The target was the proteinase inhibitor I42 chagasin domain-containing protein from Cytophagales.

Target sequence: MKTRLAIALIIITTWSCQQKPKLMGTTIKVGESITHELEGNPTTGYTWQYKAESPEIVKITEEIVSENKDGMVGTPSKFKYKIKGIKSGSTQILFTYQRSWEKDVAPAQTDTLTVNVE

Starting minibinder: SLLYRIQLKEKEALVKIMEAIVEMYKQMVKEFERMGDEEAAEIAKELRRLHKLMLKLAKNAKPKYVEELKKMARDLLNTHRDFLEAYEKAKQ

Folding the sequences together gives this model.
């Protein structure tokens, strides 16, 4: 019994000393969500593509919103990403602004978001 | 006013054209799926979704913004042309 308690204490102590370093970026809890917004003009065929480095860590959903305030047309659309923490860990999410059929063309814009899920 | 009625008539015509384009993309998706070209089908689905979004904006627009609607419709048509040209080149 005392030997098991001493081993458990050592494990707890080493676990605390081995805590993952917090990466630069946004930290959320499992089940918590954040919103990331990007602007674009999809009438030109350009959209934001997104890919998580570790897709098991987050769930990403996209909503494209275009405002019609006072019936106005021609304002930029907003690409809203709801990013839900699914599993503890860290991932980068790469966003690229491009036309999906132009695979050999460099993206016109890029954006990177780091998400830490605890 | 007479200007308002002209702008409304032009807006309604643009909306009908955009509705036809959305239906055209629905048929293009079906045709690409029938041909087994899943990549082209997915691109056509994306373009249909974008045109449906723009159609919603056009339906809600005030007629006084009809010149902005014309630009949006021209950009959409140019995008459609650019996609078809790229598709045809890839299949040669």
């Amino acid at each position: 019994m005392k030997t098991r308690l001493a081993i458990a204490l050592i494990i707890i102590t080493t676990w605390s000393c081995q805590q993952k370093p917090k990466l630069m970026g946004t930290t959320i809890k499992v089940g918590e969500s954040i919103t990331h917004e990007l602007e674009g003009n999809p009438t030109t065929g350009y959209t934001w593509q997104y890919k998580a480095e570790s897709p098991e860590i987050v769930k990403i959903t996209e909503e494209i919103v275009s405002e019609n305030k006072d019936g106005m047309v021609g304002t930029p659309s907003k690409f809203k990403y709801k990013i839900k923490g699914i599993k503890s860990g860290s991932t980068q999410i790469l966003f690229t602004y491009q036309r999906s059929w132009e695979k050999d063309v460099a993206p016109a814009q890029t954006d990177t978001l780091t998400v830490n899920v605890e | 006013s007479l200007l308002y009625r002209i702008q409304l008539k032009e807006k309604e015509a643009l909306v009908k054209i955009m509705e036809a384009i959305v239906e055209m993309y629905k048929q293009m998706v079906k045709e690409f799926e029938r041909m087994g070209d899943e990549e082209a089908a997915e691109i056509a689905k994306e373009l249909r979704r974008l045109h449906k979004l723009m159609l919603k904006l056009a339906k809600n627009a005030k007629p006084k913004y009809v010149e902005e609607l014309k630009k949006m419709a021209r950009d959409l048509l140019n995008t459609h042309r650019d996609f078809l040209e790229a598709y045809e080149k890839a299949k040669q």

Nothing here was measured in an experiment, and all structures and binding effects are computational predictions.

## Variant 1: positions 57, 65 and 79

Mutating binder leucine 57 to lysine, tyrosine 65 to glutamine and threonine 79 to alanine gave a variant that underperformed badly in silico. On helix 2, Lys57 kept leucine's packing on target Ser66 and added hydrogen bonds to the surrounding loop. However, the binder's own loop lost its contacts from position 65 to target Met72 and from Lys62 to target Asp70 and Gly71. On helix 3, alanine gave up threonine's hydrogen bonds to the backbone of target Thr43 and Thr44.

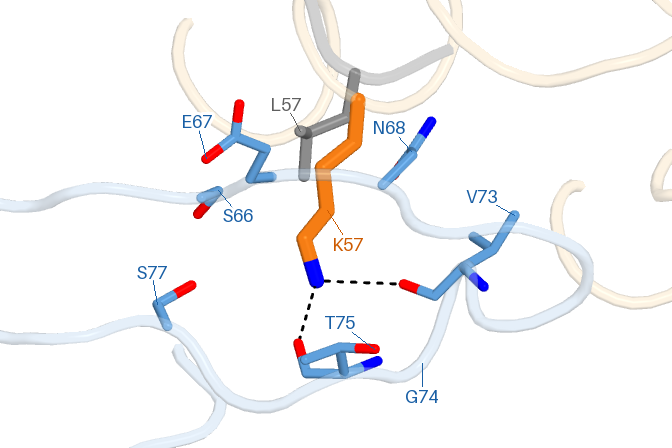
Leucine 57 to lysine (old side chain gray, new orange), with target residues including Ser66, Asn68, Val73 and Thr75 in blue. Only one of the repeated predictions is pictured each time, with dashes for its possible hydrogen bonds; the text follows the consensus of the predictions, so the two can differ.

## Variant 2: positions 47, 50 and 76

With leucine 47 to phenylalanine, leucine 50 to methionine and leucine 76 to phenylalanine, the binder heavily underperformed in silico. The leucines had rested on target Trp101, Pro42/Thr47 and Thr43, respectively. No reliable pose emerged, so crowding by the aromatic rings was only a guess.

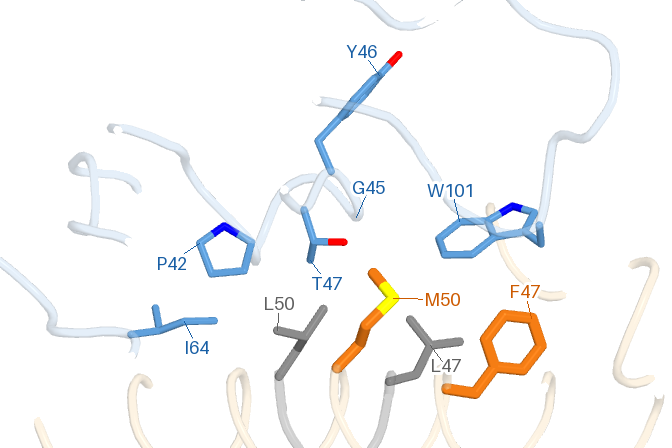
Leucine 50 to methionine and leucine 47 to phenylalanine, with target Pro42, Thr47, Ile64 and Trp101.

## Variant 3: positions 47, 57 and 65

Leucine 47 to phenylalanine, leucine 57 to glutamine and tyrosine 65 to asparagine together underperformed in silico. Phe47 still lay against target Trp101, and both new amides found hydrogen bonds. But position 57 stopped packing on target Asn68, and position 65 on target Met72. The polar gains may not have repaid the lost packing.

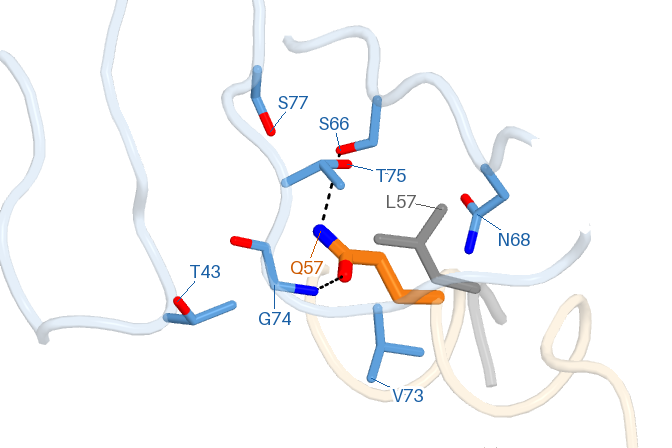
Leucine 57 to glutamine, with target Ser66, Asn68 and Gly74.

## Variant 4: positions 60, 62 and 75

This variant carried asparagine 60 to isoleucine, lysine 62 to threonine and aspartate 75 to isoleucine, and it underperformed severely in silico. Binder Asn60 had only grazed the target, while Lys62 had formed a backbone hydrogen bond with target Gly71 and Asp75 had leaned on target Thr43. The complex could not be modelled confidently, leaving the cause open.

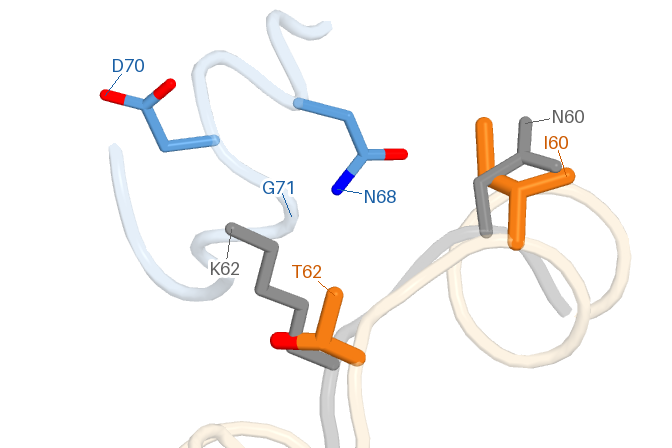
Lysine 62 to threonine and asparagine 60 to isoleucine, overlaid on the parent pose beside target Asn68, Asp70 and Gly71.

## Variant 5: positions 39, 54 and 82

Changing glutamate 39 to tryptophan, methionine 54 to tyrosine and aspartate 82 to tryptophan made the binder underperform in silico. Both tryptophans reached target Trp101, at the price of the salt bridges from binder Glu39 to target Lys103 and binder Asp82 to target Arg99. Tyr54 found no stable contact, whereas the flexible methionine had touched target Thr43.

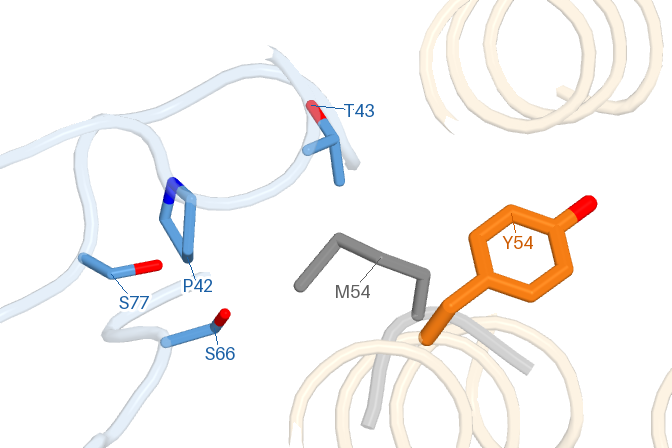
Methionine 54 to tyrosine, with target Pro42, Thr43, Ser66 and Ser77.

## Variant 6: positions 62 and 68

Lysine 62 to tyrosine plus glutamate 68 to arginine outperformed the parent sequence in silico, and both were carried forward. Tyr62 preserved the packing on target Asp70 and Gly71 and the backbone hydrogen bond. On helix 3, glutamate had only touched target Val73. The longer arginine also reached target Met72 and hydrogen bonded to the Val73 backbone, plausibly securing that loop.

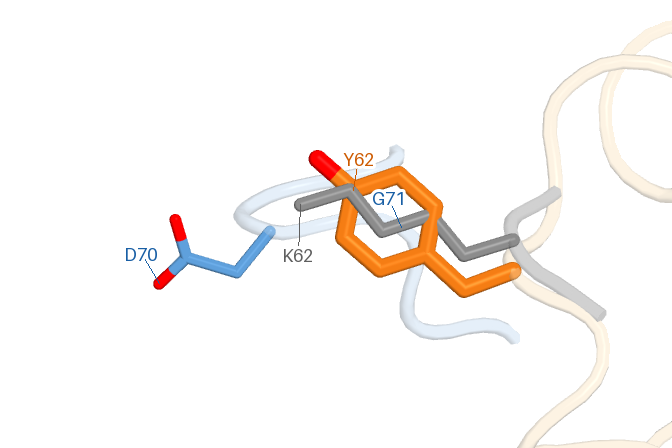
Lysine 62 to tyrosine, with target Asp70 and Gly71.

## Variant 7: positions 13, 27 and 46

Alanine 13 to lysine, glutamine 27 to methionine and glutamate 46 to arginine outperformed in silico, giving a new parent sequence. The helix 1 positions, 13 and 27, had no lasting target contact before or after. On helix 2, glutamate had hydrogen bonded to target Thr47 and Ser100. Arg46 instead bonded to target Thr47, Gln49 and the Trp48 backbone, and formed a salt bridge with target Glu62. That made it the likeliest contributor, although it was not tested alone.

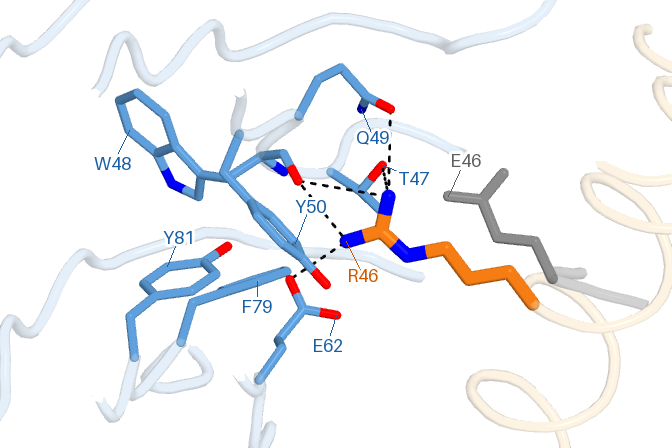
Glutamate 46 to arginine, with target Thr47, Trp48, Gln49 and Glu62.

## Variant 8: positions 57, 79 and 83

Leucine 57 to aspartate, threonine 79 to valine and phenylalanine 83 to histidine roughly matched the parent sequence in silico and were not kept. Asp57 traded some packing for hydrogen bonds to target Ser66 and Asn68. Val79 lost threonine's hydrogen bonds but gained contact with target Trp101, where His83 also retained a ring contact. Gains and losses apparently cancelled.

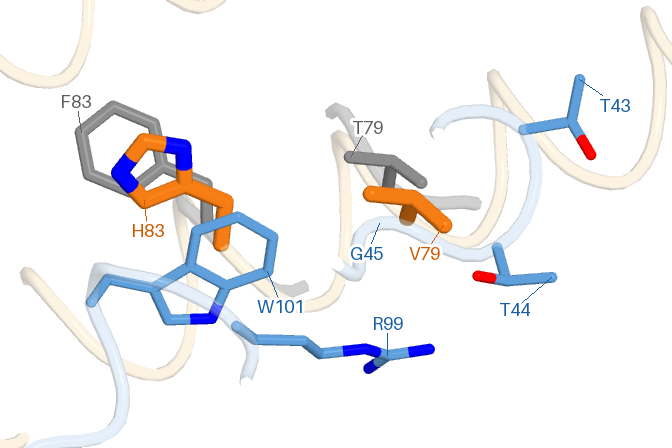
Threonine 79 to valine and phenylalanine 83 to histidine, with target Thr44, Gly45 and Trp101.

## Variant 9: positions 43 and 50

The pairing of isoleucine 43 to proline with leucine 50 to isoleucine underperformed by a wide margin in silico. Ile50 kept leucine's contacts with target Pro42 and Ile64, but position 43 moved from target Trp101 to Gln49 and Ser100. Binder Glu39 and Arg46 also lost contacts. Proline lacks a backbone NH and may have distorted helix 2.

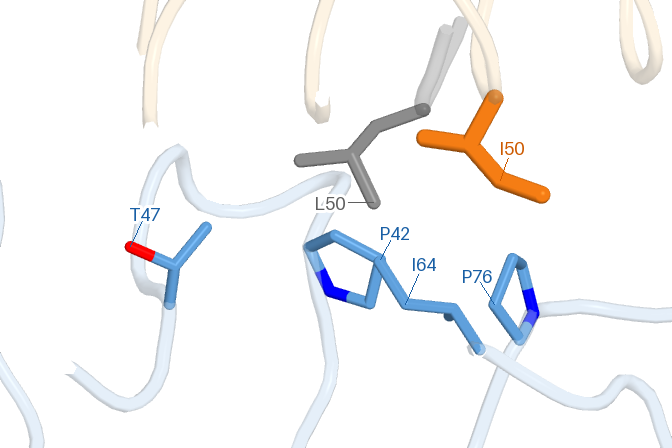
Leucine 50 to isoleucine, with target Pro42, Thr47 and Ile64.

## Variant 10: positions 57, 68 and 76

After mutation of leucine 57 to tyrosine, arginine 68 to asparagine and leucine 76 to tyrosine, the binder greatly underperformed in silico. There was no dependable pose to inspect. The shorter asparagine may have missed target Met72 and Val73, or the tyrosines may have fitted poorly where leucines had met target Ser66 and Thr43.

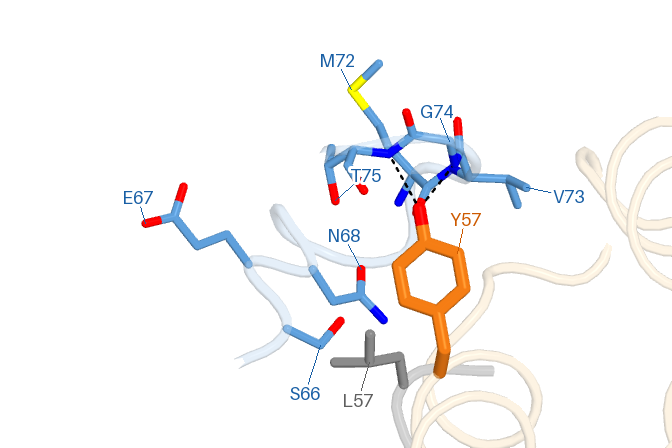
Leucine 57 to tyrosine, with target Ser66, Glu67, Asn68 and Val73.

## Variant 11: positions 46, 57 and 68

Arginine 46 to glutamate, leucine 57 to lysine and arginine 68 to glutamine underperformed in silico. Glu46 recovered its original hydrogen bonds but lost arginine's links to target Trp48, Gln49 and Glu62. Gln68 still touched target Val73, without the backbone hydrogen bond or the Met72 contact. Lys57 reached the backbone of target Thr75, which seemingly did not compensate.

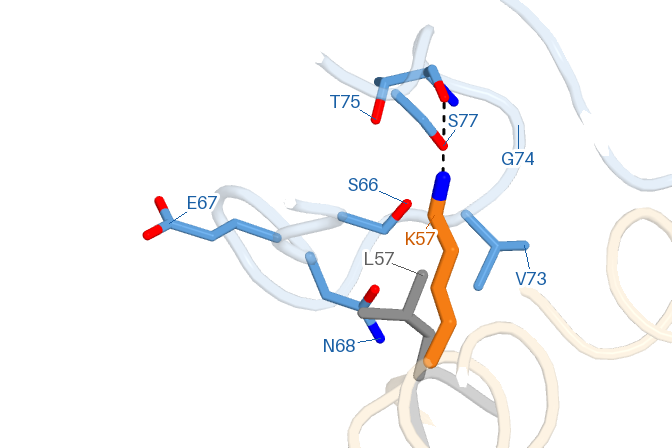
Leucine 57 to lysine, with target Ser66, Asn68, Val73 and Thr75.

## Variant 12: positions 39, 75 and 76

A variant with glutamate 39 to tyrosine, aspartate 75 to leucine and leucine 76 to histidine underperformed sharply in silico. The binder shifted on the target. Tyr39 could not replace the salt bridge to target Lys103, and positions 75 and 76 both left target Thr43, with histidine just brushing Pro42.

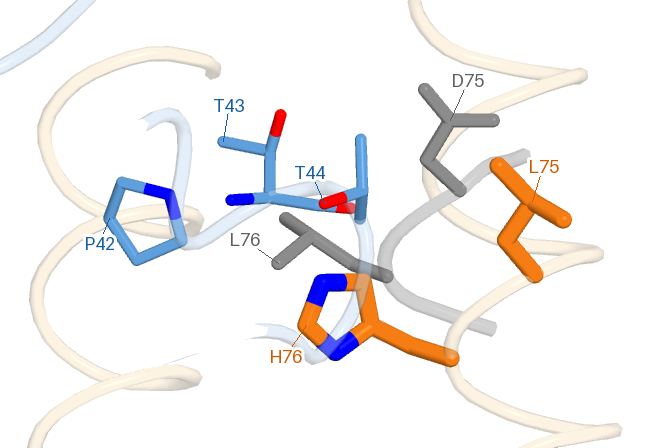
Aspartate 75 to leucine and leucine 76 to histidine, with target Pro42, Thr43 and Thr44.

## Variant 13: positions 50, 76 and 79

Leucine 50 to asparagine, leucine 76 to methionine and threonine 79 to alanine outperformed in silico, and all entered the parent sequence. Asn50 kept target Pro42 but lost Ile64, Met76 stayed on target Thr43, and Ala79 shed threonine's hydrogen bonds. The gain appeared at unmutated binder His51, which now packed on target Thr43 and hydrogen bonded to the Pro42 and Thr43 backbone. The mutations may have made room for it. Ala79 had also appeared in variant 1, so it was no guarantee of improvement.

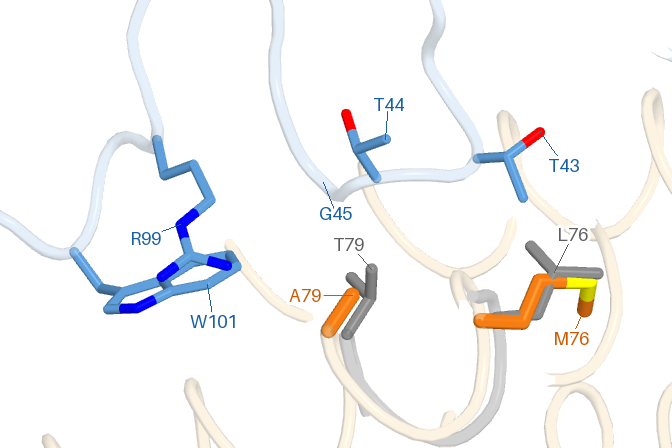
Threonine 79 to alanine and leucine 76 to methionine, with target Thr43, Thr44 and Gly45.

## Variant 14: positions 13, 54 and 57

Combining lysine 13 to glutamate, methionine 54 to leucine and leucine 57 to glutamine led the binder to underperform markedly in silico. Position 13 stayed off the target, Leu54 kept target Pro42 and Thr43, and Gln57 hydrogen bonded to target Asn68 without packing on it. Binder His51 lost its new contacts, perhaps displaced by the branched leucine a helical turn away.

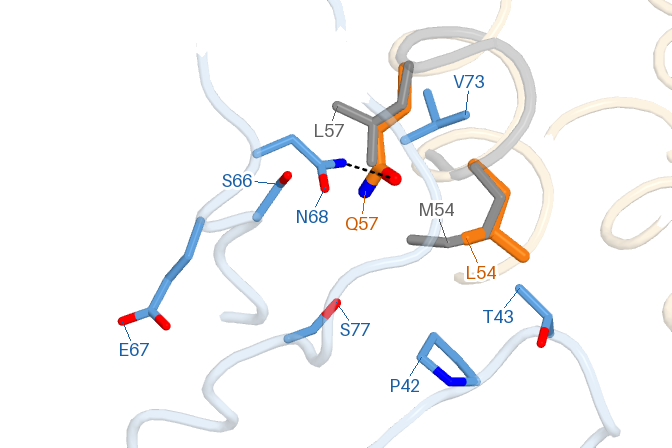
Leucine 57 to glutamine and methionine 54 to leucine, with target Pro42, Thr43, Ser66 and Asn68.

## Variant 15: positions 47, 54 and 83

Leucine 47 to isoleucine, methionine 54 to isoleucine and phenylalanine 83 to arginine underperformed drastically in silico. The pose moved, and position 54 slid from target Thr43 toward Gly45. Binder positions 43, 47 and 83 all lost target Trp101, suggesting that their hydrophobic cluster around the indole had helped locate the binder.

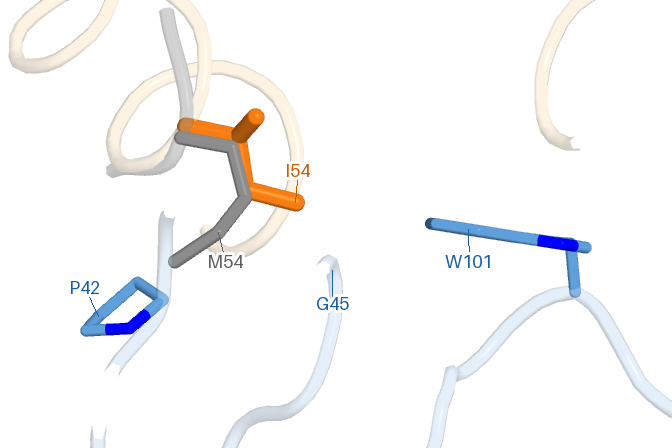
Methionine 54 to isoleucine, with the old binder overlaid on the new pose beside target Pro42, Gly45 and Trp101.

## Variant 16: positions 47 and 76

With leucine 47 to phenylalanine and methionine 76 to isoleucine, the design strongly underperformed in silico. Both positions kept their partners, target Trp101 and Thr43, so their own contacts did not explain the drop. Binder His51 lost its hydrogen bonds, however, and Arg46 lost target Gln49. The altered shapes may have disturbed these neighbors.

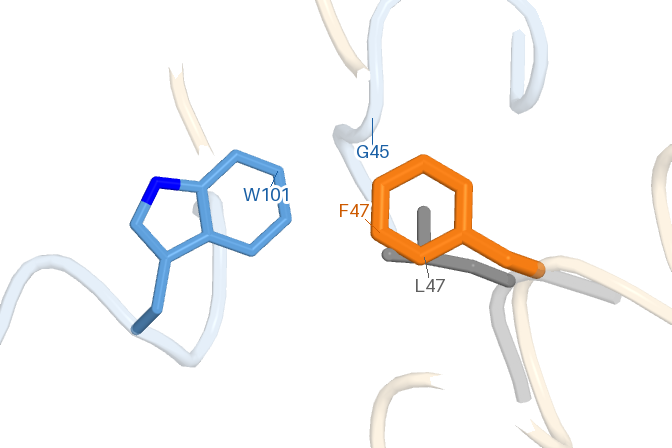
Leucine 47 to phenylalanine, with target Gly45 and Trp101.

## Variant 17: positions 39, 65 and 69

Glutamate 39 to alanine, tyrosine 65 to asparagine and leucine 69 to aspartate underperformed badly in silico. No trustworthy pose was obtained. Alanine could not pair with target Lys103, asparagine lacked the ring that had covered target Gly71 and Met72, and aspartate put a charge where leucine had met target Val73. Any of these could have contributed.

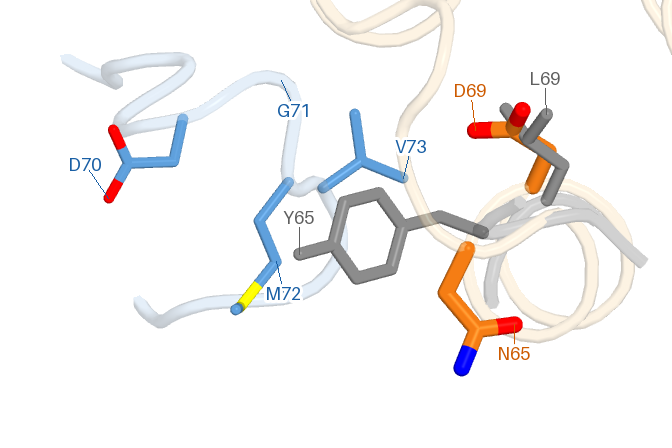
Tyrosine 65 to asparagine and leucine 69 to aspartate, overlaid on the parent pose beside target Gly71, Met72 and Val73.

## What the predictions favor

Variant 13 was the best overall. It far outperformed the starting design in silico, with a confidently predicted interface, and carried Lys13, Met27, Arg46, Asn50, Tyr62, Arg68, Met76 and Ala79.

Final sequence: SLLYRIQLKEKEKLVKIMEAIVEMYKMMVKEFERMGDEEAAEIAKRLRRNHKLMLKLAKNAYPKYVERLKKMARDMLNAHRDFLEAYEKAKQ

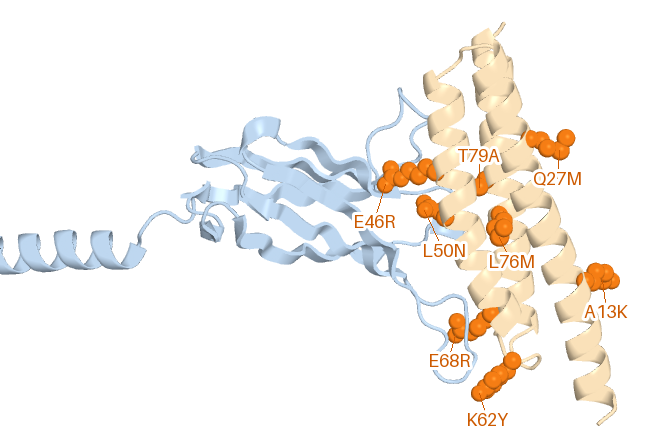
The final complex, with the target pale blue, the binder pale orange and side chains that differ from the start as orange spheres.

Because mutations always came in groups, these preferences are inferences. The predictions favor hydrophobic binder residues Ile43, Leu47 and Phe83 around target Trp101, flanked by acidic Glu39 and Asp82 for target Lys103 and Arg99. Binder position 46 suits arginine, which can reach both the strand around target Gln49 and the acidic Glu62.

At target Pro42 and Thr43, the models favor binder His51 bonding to the backbone, with flexible methionines at 54 and 76, asparagine at 50 and alanine at 79. The target loop from Ser66 to Val73 suits binder leucines at 57 and 69, tyrosines at 62 and 65, and arginine at 68.

The predictions argue against proline at binder position 43, phenylalanine at 47, aromatic or beta-branched residues at 54 and 76, small polar replacements for Tyr65, and removing the charge at 39. They also warn against judging a mutation by its own contacts, since large drops came with side chains that kept their partners while His51 lost its hydrogen bonds.